Q: The target is an HTH HARE-type domain-containing protein from the Parcubacteria group, or possibly one domain of it, with this sequence: MNKQAEGLVNQIKGLIDELAQMTDSSSKKVNSKGASTVEKTKGAIGGLNILLKEGFFDTPQDLSSVLKKLQEIGRYYPRPSVAMNLLNLTKKRILTRIKNKTTKGWQYVIHK

The starting minibinder is: SLEIDVDNFDWDLDGDTIDEVIRFAYKNFNAEEIEAVFEKVEHDEDKMKRVFAKMYIAWKEAQQ

Here is the predicted structure of the unmutated complex.
């Protein structure tokens, strides 16, 4: 049985080492009671569904605009959570991605 | 198999699971470091998926 898991662990270690070198603040590896609430989450998808219903995606929107709009309606989510949920909505063909030639970033707009 | 990094990753996840995985990564790693890595790869779909997949695997292992 191949140990492809070792290759994955090495890649993760490389990313962690790079992150530690960039920040130099102590990595916060706290084993305290992090899981305070149960998994009753209304993750970023809940906020994105609100924006969908409001027609926010009737025009192309990049990730920064989505994050700002969510914050304006009182919803704070980590940038990666929003990015991954936008990607998931595109895979489900609820949204479509358009590449912005100027920023080289993706824009999301409602899929027909 | 060799495709576990990208092609064999099960992407049929609900959004609550995606958020839980990211929150787990934020608690076990530095949130600013995670955002910095994601910002560097978010323009590349394959790299972004790989970074998330690694977090997902770690989360699954923590759940047993």
């Amino acid at each position: 049985m191949n140990k492809q898991a070792e290759g994955l662990v090495n890649q993760i270690k490389g990313l962690i080492d790079e992150l530690a070198q960039m920040t130099d603040s102590s990595s916060k590896k706290v084993n305290s009671k992090g899981a305070s609430t149960v998994e009753k989450t209304k993750g970023a998808i809940g906020g994105l569904n609100i924006l969908l219903k409001e027609g926010f995606f009737d025009t192309p929107q990049d990730l920064s605009s989505v994050l700002k709009k969510l914050q304006e309606i009182g919803r704070y989510y980590p940038r990666p959570s929003v990015a991954m949920n936008l990607l998931n909505l595109t895979k489900k063909r609820i949204l479509t991605r358009i590449k912005n030639k100027t920023t080289k970033g993706w824009q999301y707009v409602i899929h027909k | 198999s060799l495709e576990i990094d990208v092609d064999n990753f099960d992407w049929d996840l609900d959004g609550d699971t995606i958020d839980e995985v990211i929150r787990f990564a934020y608690k076990n790693f530095n949130a600013e470091e995670i955002e910095a890595v994601f910002e560097k790869v978010e323009h590349d779909e394959d790299k972004m998926k790989r970074v998330f997949a690694k977090m997902y695997i770690a989360w699954k292992e923590a759940q047993q």

Where do they meet?

A: Mainly along the target's P78 to N88 stretch, with G43, A44 and R97 nearby. The binder's I22 and Y26 rest on target P78 and P80, while its W11, I18, F38, M48 and F52 surround target M84. All structures and binding effects here are computed, not measured.

Q: Swaps are always in the binder, and the residues they touch are the target's. True or false: E35D, in helix 2 where the glutamate grazes R79 and P80, weakens binding.

A: False, predicted binding strengthens, and this mutant becomes the incumbent, the best design so far. The pose shifts and D35 only brushes P80, so contacts don't explain the gain.

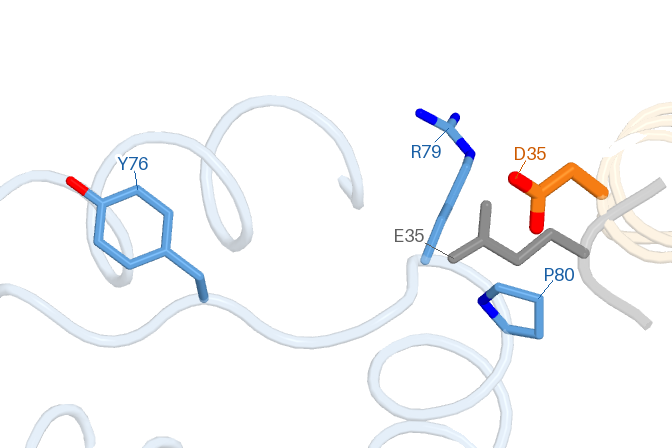
E35D near target R79 and P80, with the old side chain gray, the new one orange and target residues blue. Only one of the repeated predictions is pictured each time, with dashes for its possible hydrogen bonds; the description keeps to bonds found in a majority of the models.

Q: Say what E33D and V37E do to the interaction. Neither helix 2 residue has a steady contact.

A: Nothing notable in the prediction, so the incumbent stays. The pose moves, but neither new acid finds a partner.

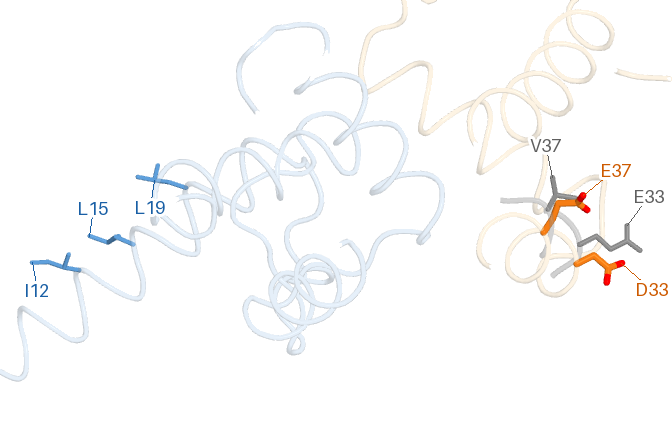
E33D and V37E with target I12, L15 and L19.

Q: K40 in helix 2 skims Q11, and M48 in helix 3 lies against M84 and L87. Is K40E with M48E an upgrade or a downgrade?

A: Neither; a predicted sideways move, not kept. E40 has no steady contact. In a shifted pose, E48 takes over the salt bridge to R97 from binder E45. New polar links elsewhere may offset the lost nonpolar packing.

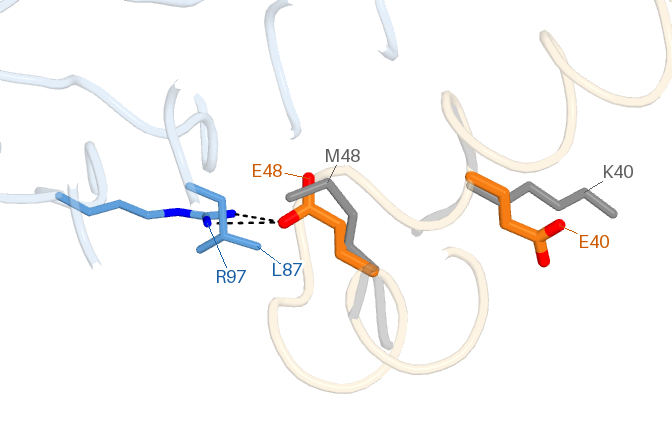
M48E and K40E, superimposed near target L87 and R97.

Q: True or false: E3M, R50H and K54R weaken binding. Of the old residues, only K54 in helix 3 reaches the target, brushing I12 and I16.

A: False; computed binding barely shifts, and the incumbent stands. R54 grazes I16 and the others stay unengaged, suggesting these positions contribute little.

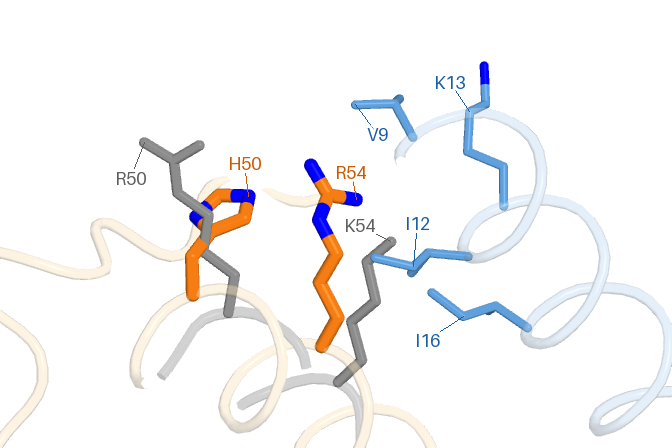
K54R and R50H with target I12 and I16.

Q: Say what F38R, K49D and K54V do. F38 in helix 2 covers P80 and M84, K49 in helix 3 leans on L87, and K54 skims I12 and I16.

A: They greatly loosen the predicted interaction and are discarded. No reliable pose emerges. Putting a charge against nonpolar P80 and M84 is a plausible cause, but the swaps can't be separated.

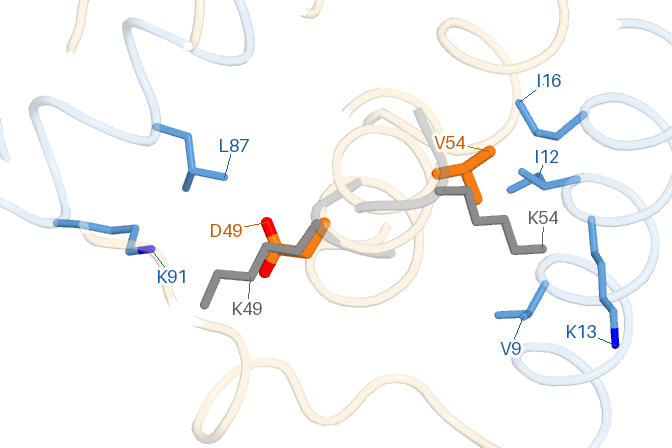
K54V and K49D, superimposed near target I12, I16 and L87.

Q: D19 in helix 1 sits against G43, and E45 in helix 3 touches L87 and salt-bridges R97. Is D19W with E45K an upgrade or a downgrade?

A: A large predicted downgrade, with no dependable pose, so it is dropped. Tryptophan may crowd the target's loop, and lysine would face a like charge at R97.

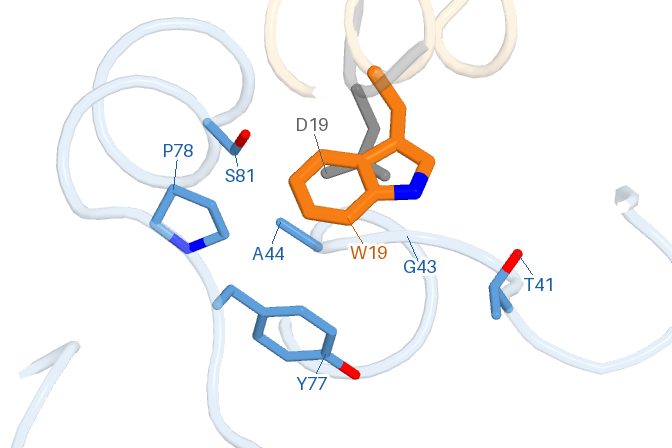
D19W, superimposed near target G43, A44 and S81.

Q: True or false: F29R and K47D weaken binding. F29 in helix 1 rests on L19, and K47 in helix 3 grazes L8.

A: False; predicted binding is about level, and the incumbent remains. Neither replacement holds a contact, while the pose shifts and binder D16 and E42 pick up packing. The old contacts look dispensable.

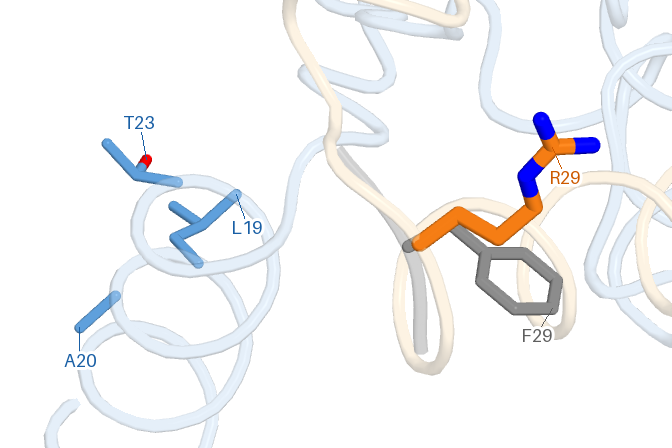
F29R near target L19, A20 and T23.

Q: Say what I22T and K47V do. I22 in helix 1 covers P78, P80 and S81, and K47 brushes L8.

A: The modelled interaction holds, and neither is kept. T22 retains those neighbours and hydrogen-bonds to S81; V47 has no steady partner. Binder I18 slides from N85 and N88 toward S81, perhaps cancelling any benefit.

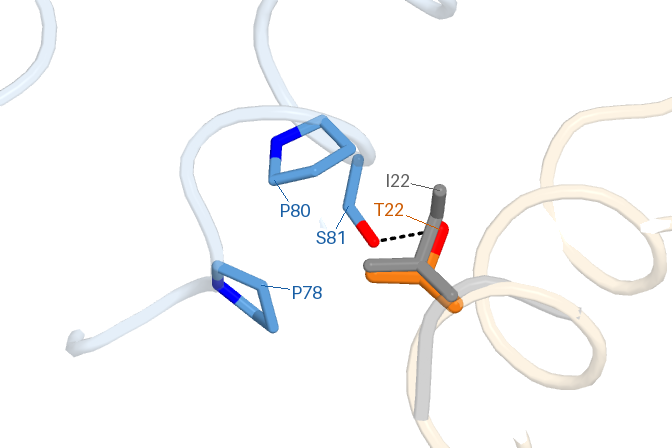
I22T, superimposed near target P78, P80 and S81.

Q: R23 in helix 1 has no steady contact. Is R23L an upgrade or a downgrade?

A: Neither, by prediction, so the incumbent stays. L23 only just reaches P78, and binder D12 pairs with K92 as the pose moves, apparently adding little overall.

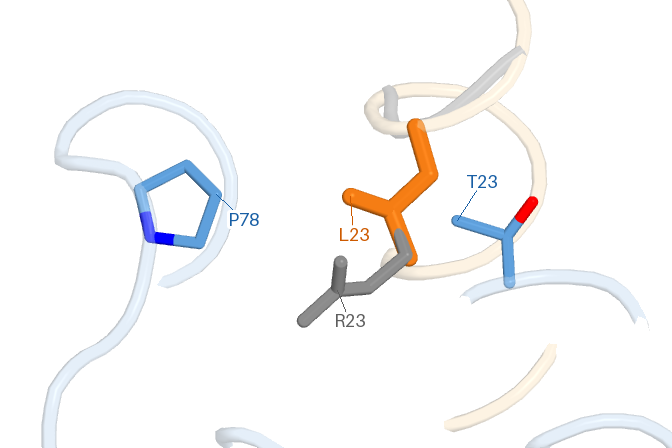
R23L, superimposed near target T23 and P78.

Q: True or false: I18F, I22A and H43N weaken binding. I18 in helix 1 meets M84, N85 and N88; I22 covers P78, P80 and S81; loop residue H43 skims K99 and K104 through W106.

A: False, predicted binding strengthens, and all three carry forward. F18 adds S81 to its contacts, A22 keeps both prolines, and N43 packs against G105 and W106, hydrogen-bonding with the W106 backbone. The pose shifts, and binder D12 pairs with K92. Alanine may make room for the ring, though no swap is isolated.

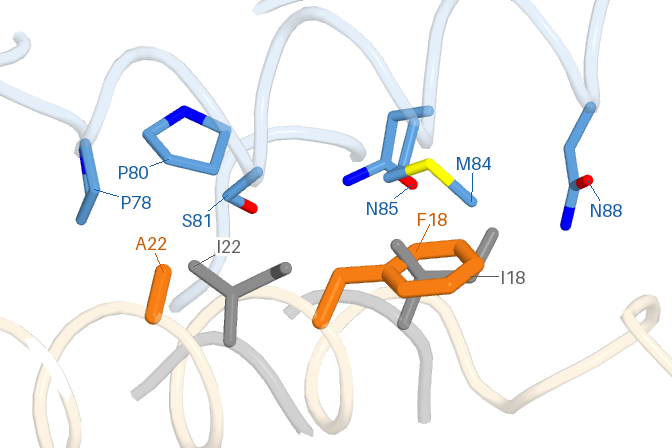
I18F and I22A with target P78, P80, S81, M84 and N88.

Q: Say what F18I and A22T do. F18 spans S81, M84, N85 and N88, and A22 touches P78 and P80.

A: They loosen the predicted interaction and are dropped. T22 hydrogen-bonds to S81, but I18 misses N88, and binder D16 and D19 lose hydrogen bonds to G43 and S81. The large ring and small neighbour seem the better fit.

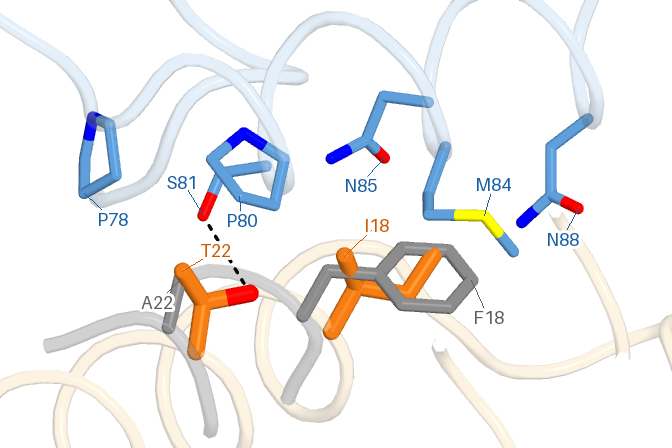
F18I and A22T with target P80, S81, M84 and N88.

Q: In the binder's loops, D16 touches T41 and hydrogen-bonds to the K42 and G43 backbone, while E42 touches L63 and salt-bridges R79. Is D16L with E42V an upgrade or a downgrade?

A: A steep predicted downgrade, not kept. The model finds no convincing pose, probably because nonpolar side chains can't supply either polar link.

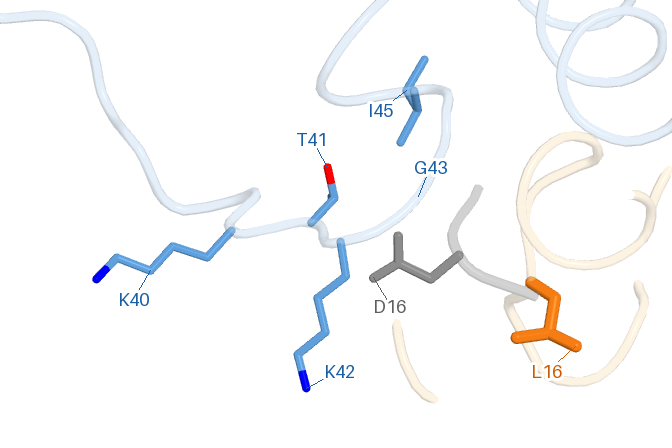
D16L, superimposed near target T41, K42 and G43.

Q: True or false: E33Y and F38W weaken binding. E33 has no steady partner, and F38 now rests on P80 and A83.

A: False, computed binding improves, giving a new incumbent. Y33 stays unengaged, while W38 spreads across R79, P80, A83 and M84. The broader ring is the likelier contributor.

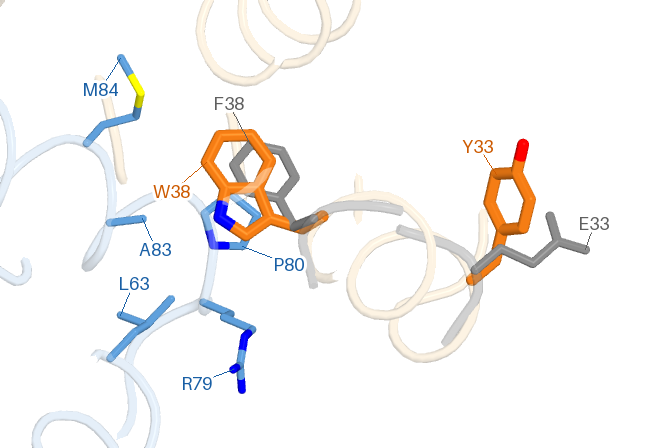
F38W and E33Y, superimposed near target R79, P80, A83 and M84.

Q: Say what W38I and E45L do. W38 covers that patch, and E45 touches L87 and salt-bridges K91 and R97.

A: They sharply loosen the modelled interaction, so the incumbent stays. The pose shifts, I38 reaches only R79 and P80, and L45 keeps just L87. Lost coverage and lost charge pairing could both matter.

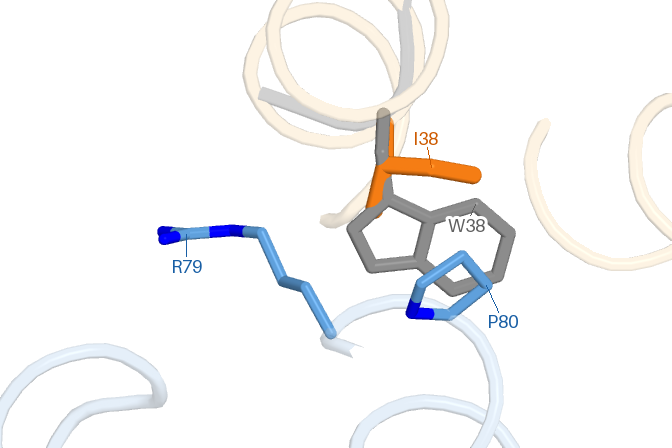
W38I, superimposed near target R79 and P80.

Q: Loop residue N8 has no steady contact, and E39 in helix 2 packs and salt-bridges with R79. Is N8A with E39R an upgrade or a downgrade?

A: A predicted upgrade, and both are kept. A8 remains unengaged, and R39 lies against R79 despite their like charges. The contacts don't account for this gain.

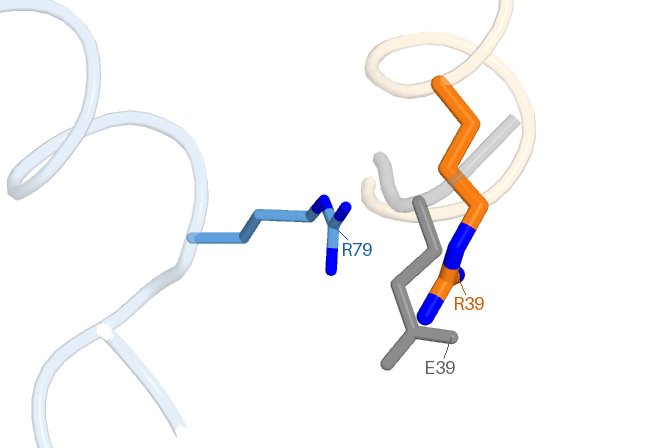
E39R beside target R79.

Q: True or false: E20R and R23L, both in helix 1, weaken binding. E20 has no steady partner; R23 now touches P78 and hydrogen-bonds to the Y76 backbone.

A: False, predicted binding strengthens, and this becomes the incumbent. R20 is unengaged, L23 keeps only P78, and binder D16 loses its bond to G43 as the pose shifts. R23L alone was neutral earlier, so E20R or the changed background may matter; contacts give no clear reason.

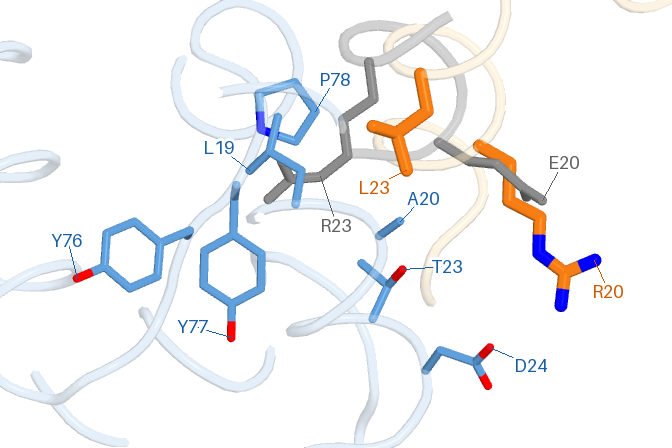
R23L and E20R with target T23, D24, Y76 and P78.

Q: Say what F18I and N43D do. F18 contacts S81, M84 and N88, while N43 touches G105 and hydrogen-bonds to the W106 backbone.

A: They loosen the computed interaction and are set aside. D43 preserves its predecessor's contacts, but I18 trades N88 for N85, and the shifted binder loses its D12 bridge to K92. That again suggests the ring matters, without isolating it.

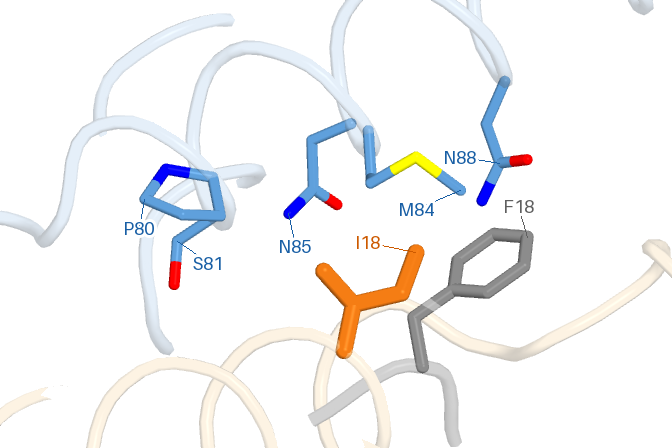
F18I near target S81, M84, N85 and N88.

Q: L23 rests on P78, loop residue N30 has no steady contact, and E42 touches L63 and salt-bridges R79. Is L23F with N30H and E42H an upgrade or a downgrade?

A: A large predicted downgrade, not kept. F23 adds M22 and H30 stays unengaged, while H42 keeps L63 without the salt bridge. Losing that bridge is a likely cause, consistent with the E42V mutant.

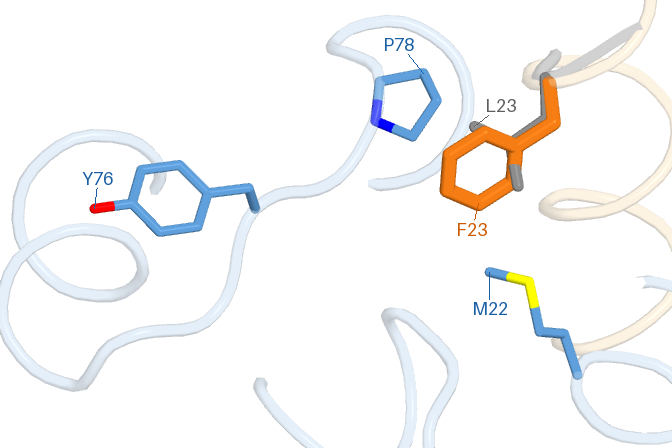
L23F, superimposed near target M22, Y76 and P78.

Q: Which design is best overall?

A: The incumbent carrying N8A, I18F, E20R, I22A, R23L, E33Y, E35D, F38W, E39R and H43N. It is predicted to bind far better than the start, with a confidently modelled interface: SLEIDVDAFDWDLDGDTFDRVALFAYKNFNAEYIDAVWRKVENDEDKMKRVFAKMYIAWKEAQQ

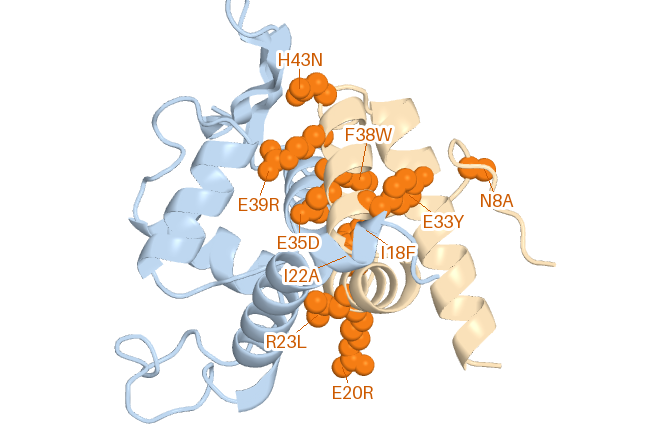
The final complex, with the target pale blue, the binder pale orange and changed side chains as orange spheres.

Q: What does this target want from a binder?

A: The predictions favor broad nonpolar cover from target P78 to N88. The binder supplies aromatic rings at F18 and W38, supported by W11, Y26 and F52 around target P80 and M84, with small A22 and aliphatic L23 against target P78.

Around that core they favor polar partners: binder E42 for target R79, E45 for R97, D12 for K92, D19 for A44 and S81, and N43 for the W106 backbone.

They disfavor mutants that give up the rings at binder positions 18 or 38, or the acids at 16, 19, 42 or 45, although each of those swaps came alongside others. Not every salt bridge appears essential, since the one from binder E39 disappears in a mutant with better predicted binding.